Engineer: The target is the growth inhibitor PemK: MRGDIHRLRAPQGARGHEQSGARFAVILQSDQLMLSTLLVAPTSRSAQPQSFRPTISIGGESTQVLVEQTTAIAPERLGILVGHVSRDELDCIDDALRLALELD

The starting minibinder is: MSRELKRLAAEFYLLFLNADRFSDEDLESFYKMAQKFLKAVESYEGVSERTRKKMLRLYEMGEKLYERRISQ

Folding the sequences together gives this model.
């Protein structure tokens, strides 16, 4: 479901990649677009703050959603469900994504 | 309705950028949905000309991928 927060599993045969430090991902794929892959945005507490990186709360801890790193993953990359963003958080993510992609 | 269309525009944009990862079945399904979406964007005056051009360019790239993988 769009807005669900999952732990992100390492890809098979994982090595040091730009995304190797991400612990969680927010699902951004809508159910209108039924594909075998899922668009997700990774989260990070250590990434540099940017105007297009909204903050969400996971387990009471603030983290940034790296909307500019949104990518399609195989569903087997999703670990346990750990939460769901609020409506306000999801609205911020949607706005930030349009900003990062320069869509108006 | 315009808020939803703009949200879907961002989603389709990202799906186009990742379309090389789709299975042949997903690529065909996505291509059909993208055609319907672009008709909606074309007729909706609430999106900017810049956004329309970006979406059209990505659709054209996706069309070439579809022809290469599906249309044989």

Analyst: All structures and binding effects here are computed estimates, with no experimental test behind them.

Engineer: What does swapping binder Lys6 to Met do?

Analyst: It is expected to help greatly. In the first helix, lysine lies against target Arg98; methionine keeps that contact and also reaches target Leu103. Removing a positive charge beside arginine while adding hydrophobic packing plausibly explains the gain. This variant becomes the parent, the design that later swaps build on until one improves on it.

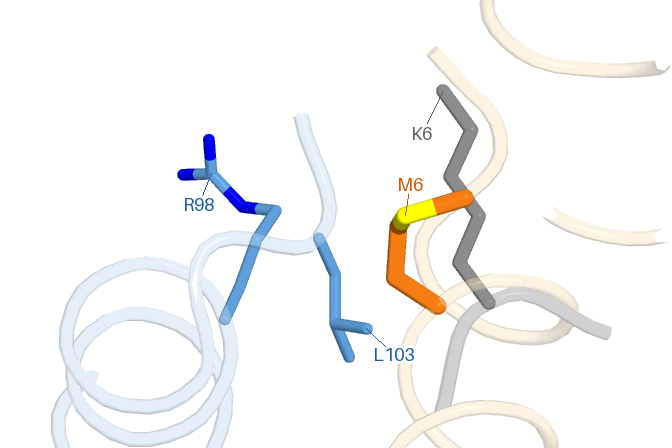
Binder Lys6 to Met beside target Arg98 and Leu103, with the old side chain gray, the new one orange and target residues blue. In every panel, a dashed line is a polar contact in that particular model; the text goes by what most predictions agree on, which may be fewer bonds.

Engineer: And Arg3 to Lys, earlier in that helix?

Analyst: Predicted binding is essentially unchanged, so the parent stays. Arginine forms a salt bridge with target Asp95 and a hydrogen bond to the backbone of target Asp91. Lysine holds neither, so those particular bonds seem dispensable, perhaps because the positive charge remains.

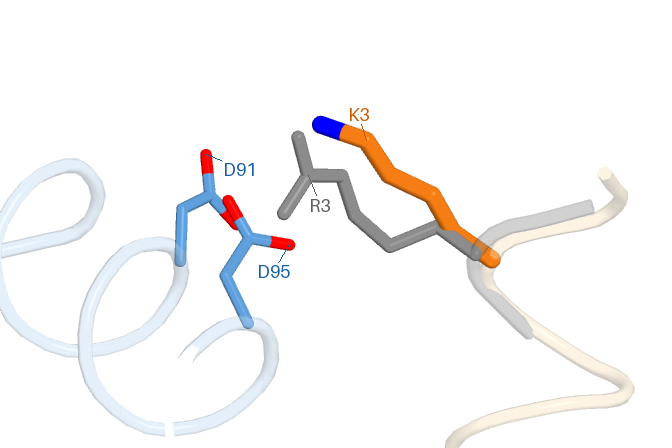
Binder Arg3 to Lys, with target Asp91 and Asp95.

Engineer: What about Arg3 to Trp?

Analyst: That is expected to hurt badly. Tryptophan finds no lasting contact, but neither did lysine. The difference may be a bulky, uncharged ring near the target's aspartates. Binder Lys54 and Met55 also lose their packing against target Leu103.

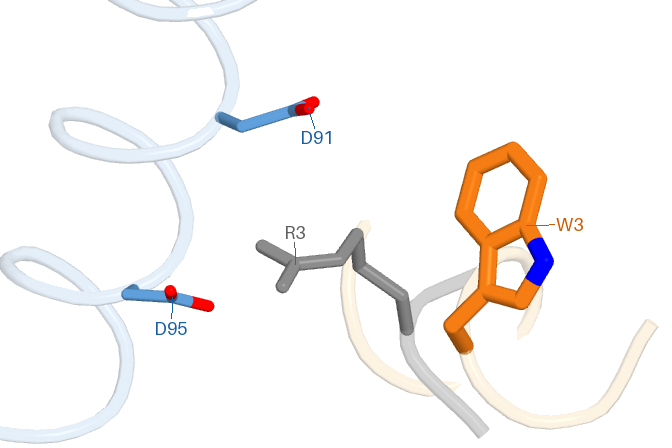
Binder Arg3 to Trp, with target Asp91 and Asp95.

Engineer: How does Glu11 to Pro fare?

Analyst: It should hurt severely. From the middle of the first helix, glutamate rests against target Gln29 and hydrogen-bonds to both the backbone and side chain of target Ser30. Proline cannot supply those bonds and probably distorts the helix. No reliable bound arrangement emerges.

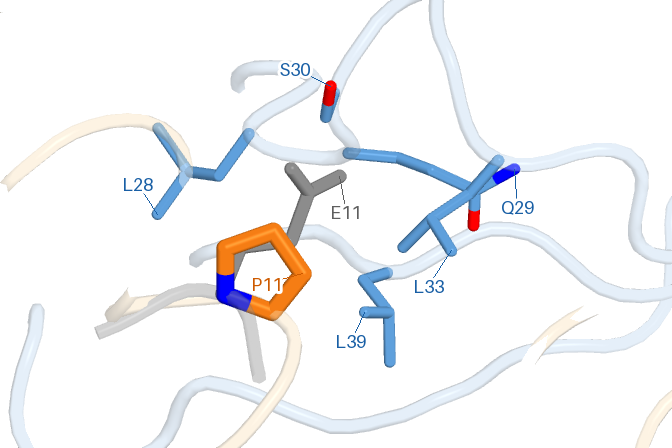
Binder Glu11 to Pro, with target Gln29, Ser30 and Leu33.

Engineer: Take Lys54 to Arg with Met55 to Phe, in the third helix.

Analyst: Together they are expected to hurt a great deal. Arginine keeps lysine's bond to the backbone of target Glu102 and adds one to that of Leu101, but stops packing on target Leu103. Phenylalanine meets that leucine as methionine did. These modest changes explain little, and neither swap can be singled out.

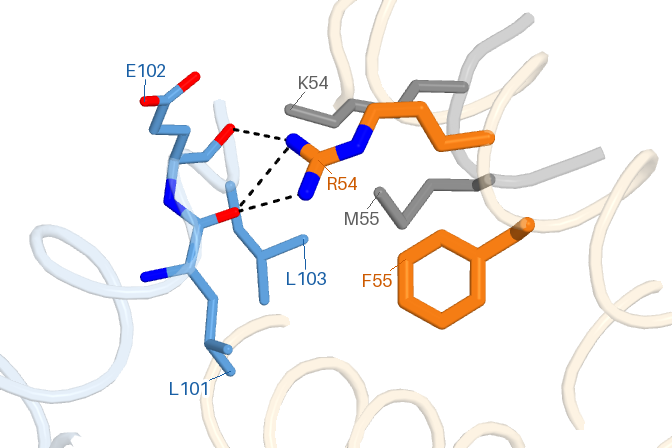
Binder Lys54 to Arg and Met55 to Phe near target Leu101, Glu102 and Leu103, with the old binder laid onto the new pose.

Engineer: What happens with Arg7 to Leu?

Analyst: The prediction is that it hurts substantially. This first-helix arginine lies against target Arg2, despite their like charges, and hydrogen-bonds to target Ser30. Leucine instead touches target Asp94. Losing the bond and setting a hydrocarbon beside an acid seem to outweigh any relief from repulsion.

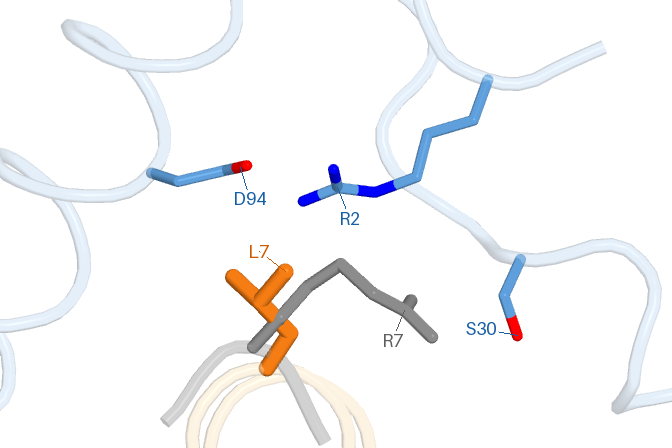
Binder Arg7 to Leu, with target Arg2, Ser30 and Asp94.

Engineer: And Arg3 to Glu together with Leu15 to Val?

Analyst: The pair is expected to hurt heavily. Glutamate gives up the contacts with target Asp91 and Asp95, only grazing target Arg98. In the first helix, Leu15 nestles against target Leu33, Leu35 and Leu39, which the shorter valine hardly reaches. Either swap could contribute.

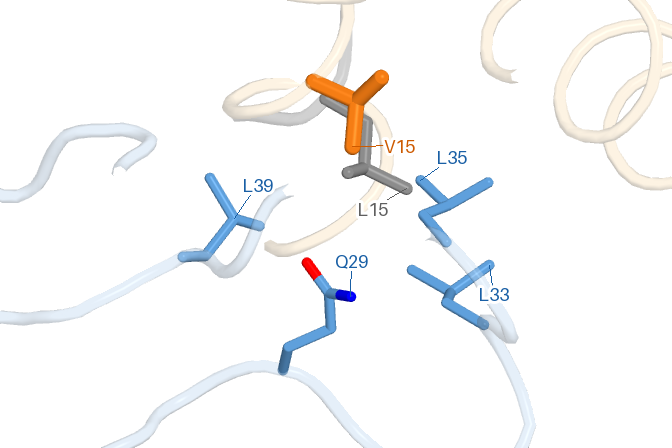
Binder Leu15 to Val, with target Leu33, Leu35 and Leu39.

Engineer: What of Ala9 to Leu with Ser29 to Ala?

Analyst: They should hurt considerably. In the first helix, leucine only brushes target Leu103, as alanine did. In the second, Ala29 cannot make serine's hydrogen bond to the backbone of target Met34. That loss is a possible cause, though the swaps are not separated.

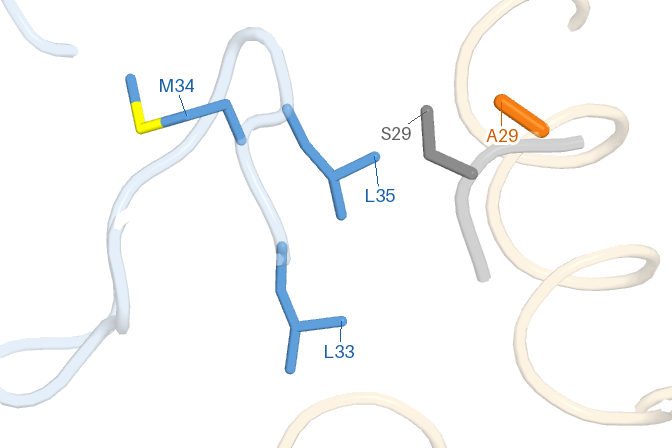
Binder Ser29 to Ala, with target Leu33, Met34 and Leu35.

Engineer: How about Asp26 to Tyr, in the second helix?

Analyst: It is expected to hurt sharply. Aspartate sits against target Leu35 and hydrogen-bonds to the backbone and side chain of target Ser36. With tyrosine, no dependable complex is predicted, suggesting that a large ring cannot replace a compact acceptor at this loop.

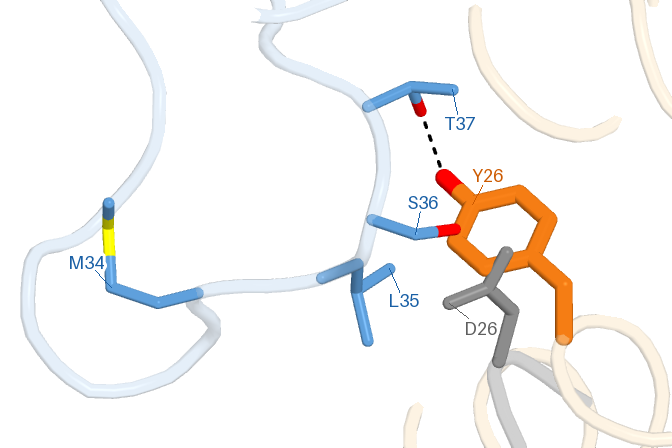
Binder Asp26 to Tyr, with target Met34, Leu35 and Ser36.

Engineer: What does Arg3 to Glu do alone?

Analyst: It is expected to hurt, though less than when paired with Val15, which implicates the valine too. Glutamate loses arginine's contacts and presumably repels target Asp91 and Asp95. Of the replacements here, only the positively charged one is tolerated.

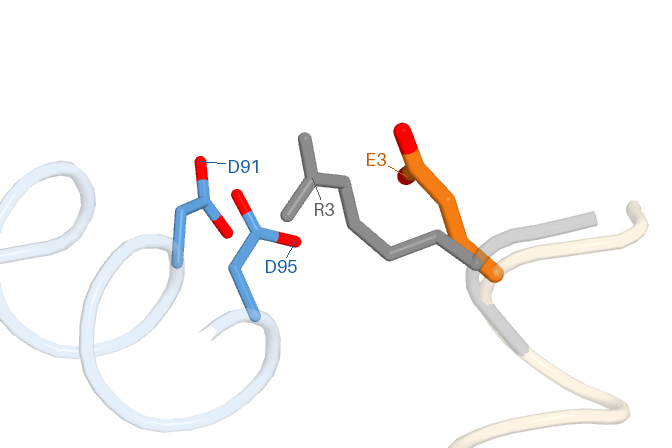
Binder Arg3 to Glu, with target Asp91 and Asp95.

Engineer: And combining Arg3 to Lys with Asp26 to Tyr?

Analyst: That should hurt severely. The binder's placement is again uncertain, so new contacts cannot be read. Lys3 alone makes little difference, which points to Tyr26 and the loss of aspartate's fit against target Ser36.

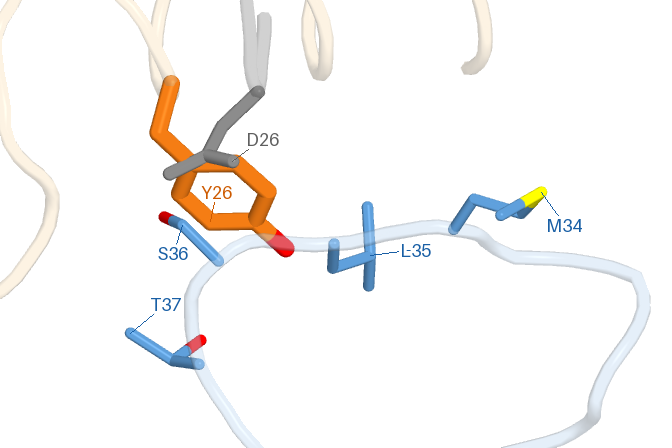
Binder Asp26 to Tyr, with target Leu35, Ser36 and Thr37.

Engineer: What comes of Glu11 to Thr?

Analyst: It is expected to hurt greatly. Threonine touches target Leu33 but loses target Gln29 and Ser30, and binder Arg7 lets go of that serine too. Glutamate's reach and carboxylate seem to matter, since even a polar replacement less disruptive than proline falls short.

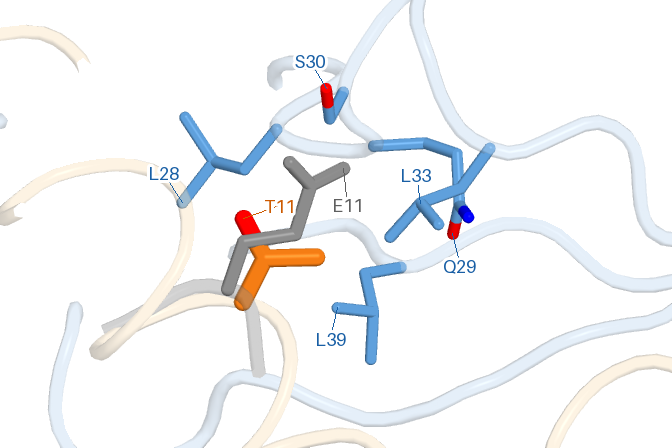
Binder Glu11 to Thr, with target Gln29, Ser30 and Leu33.

Engineer: Consider Arg7 to Phe with Asp26 to Ser.

Analyst: The combination should hurt badly. Phenylalanine loses the bond to target Ser30 and merely skims target Asp94. Serine keeps aspartate's contact with target Leu35 and its bond to the backbone of target Ser36, but not the side-chain bond. The position 7 change echoes the leucine variant, so serine's own cost is unclear.

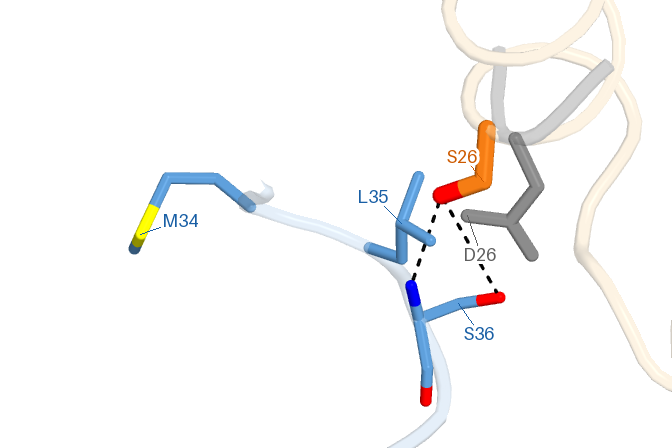
Binder Asp26 to Ser, with target Met34, Leu35 and Ser36.

Engineer: What about Leu14 to Phe with Ser23 to Thr?

Analyst: These are expected to help, and the variant becomes the parent. In the first helix, phenylalanine keeps leucine's contacts with target Leu39, Thr70 and Leu101 and extends to target Glu68. Thr23, in the following loop, just grazes target Ser36, as serine did. Fuller packing of a largely hydrophobic patch is a plausible reason, but neither swap appears alone.

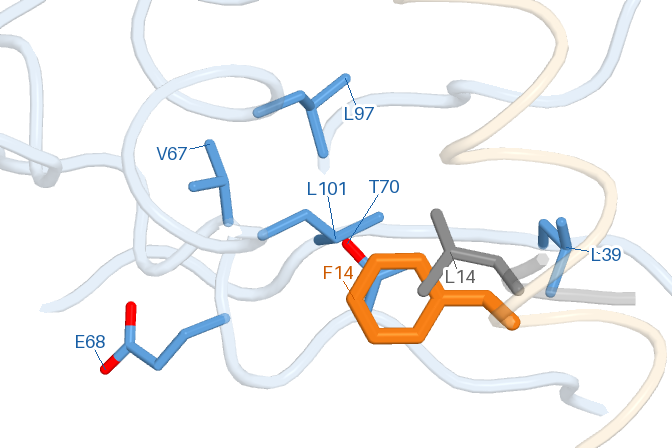
Binder Leu14 to Phe, with target Leu39, Glu68, Thr70 and Leu101.

Engineer: And Phe30 to Leu with Met33 to Tyr, in the second helix?

Analyst: They are expected to hurt substantially. Phe30 has no persistent target contact, while leucine brushes target Leu33. Tyrosine packs on that leucine more than methionine did and hydrogen-bonds to target Ser30. These gains do not explain the outcome, although binder Leu15 loses target Leu35 and binder Met55 loses target Leu103.

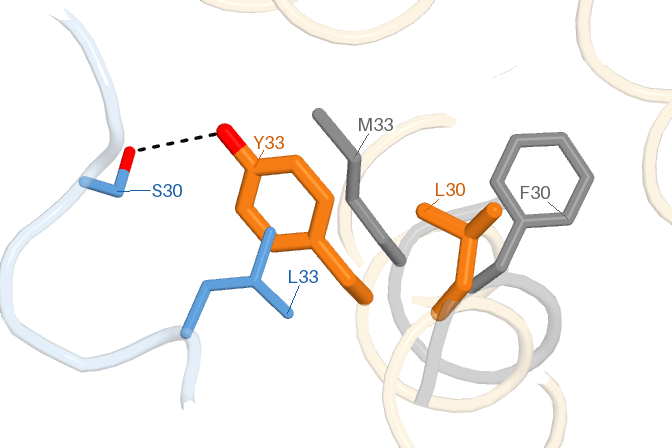
Binder Phe30 to Leu and Met33 to Tyr, with target Ser30 and Leu33.

Engineer: How does Lys54 to Ala turn out?

Analyst: It should hurt. In this parent, lysine hydrogen-bonds to the backbone of target Leu101 and Glu102, which alanine cannot do. Binder Thr51 and Met55 also slip off target Leu103, so the lysine probably helps hold the target's tail.

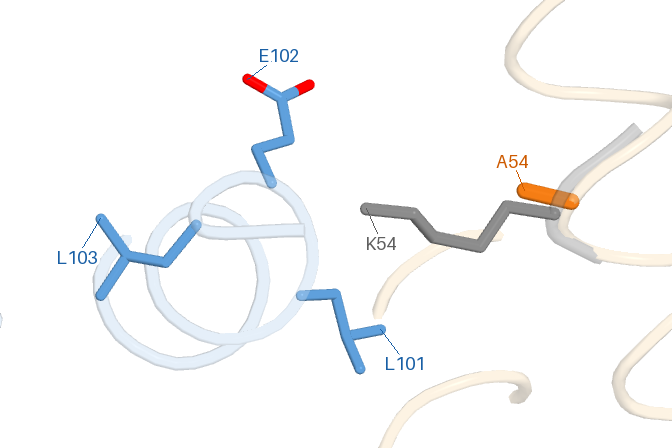
Binder Lys54 to Ala, with target Leu101, Glu102 and Leu103.

Engineer: What about Asn18 to Ser with Phe30 to Leu?

Analyst: This pair is expected to hurt heavily. In the first helix, serine keeps asparagine's bonds to target Thr71 and the backbone of target Ala72, while leucine gains contact with target Leu35. Those contacts offer no explanation. Both variants containing Leu30 fare poorly, so phenylalanine might support the binder's own fold.

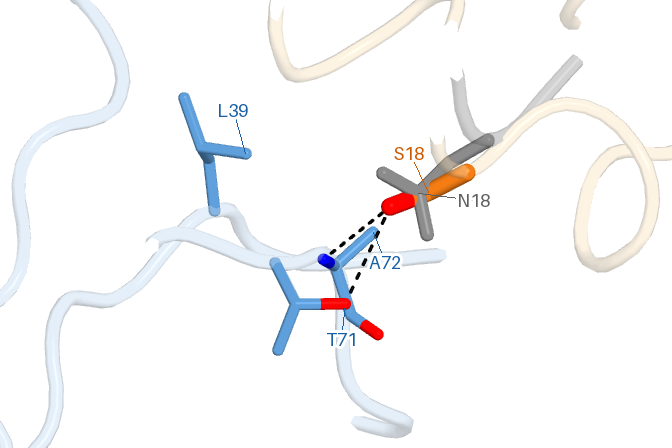
Binder Asn18 to Ser, with target Leu39, Thr71 and Ala72.

Engineer: And Asn18 to Ser with Ser29 to Asn?

Analyst: Expected binding is about level, and the parent stays. Ser18 now only brushes target Thr71 and Ala72, while Asn29 preserves the bond to the backbone of target Met34. Serine's acceptability here adds suspicion to Leu30, though Asn29 could be compensating.

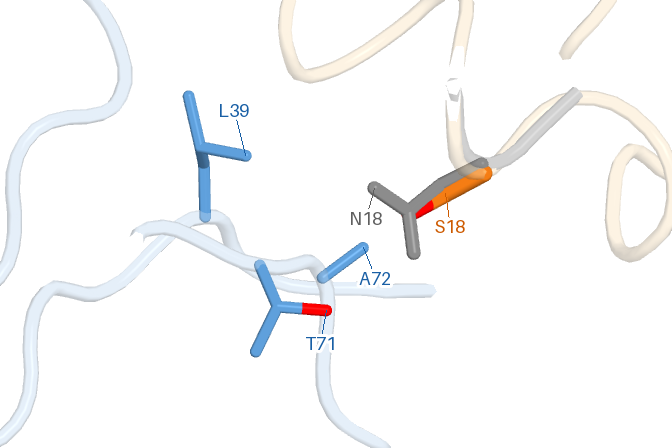
Binder Asn18 to Ser, with target Thr71 and Ala72.

Engineer: Which design comes out best overall?

Analyst: The one carrying Lys6 to Met, Leu14 to Phe and Ser23 to Thr. It is predicted to bind far better than the start, with a confidently modelled interface: MSRELMRLAAEFYFLFLNADRFTDEDLESFYKMAQKFLKAVESYEGVSERTRKKMLRLYEMGEKLYERRISQ

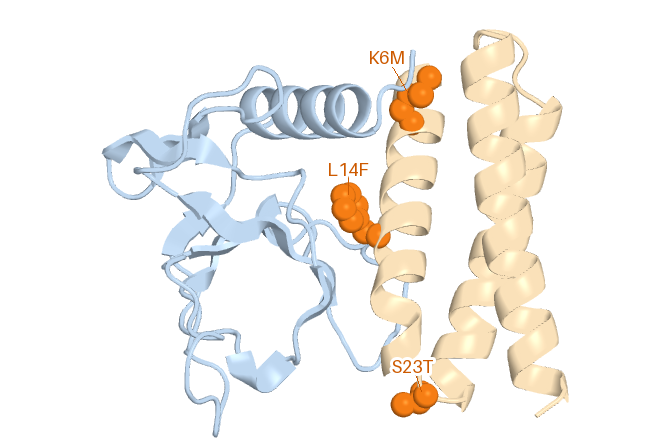
The final complex, with the target pale blue, the binder pale orange and side chains that differ from the start as orange spheres.

Engineer: So what does PemK want from a binder?

Analyst: The predictions favor hydrophobic packing along the first helix: methionine at binder position 6 against target Arg98 and Leu103, leucine at 15 against target Leu35 and Leu39, and probably phenylalanine at 14 near target Leu101.

They also favor polar side chains that grip the target's loops: binder Arg7 and Glu11 at target Ser30, binder Asp26 at target Ser36, and binder Lys54 at the backbone of the target's tail. Binder position 3 prefers a positive charge near target Asp91 and Asp95, and position 29 may need a hydrogen-bonding group for target Met34.

They disfavor tryptophan or glutamate at binder position 3, hydrophobic replacements at 7, proline or threonine at 11, tyrosine at 26 and alanine at 54. Shrinking binder Leu15 or Phe30 also looks risky, though that evidence comes only from paired swaps.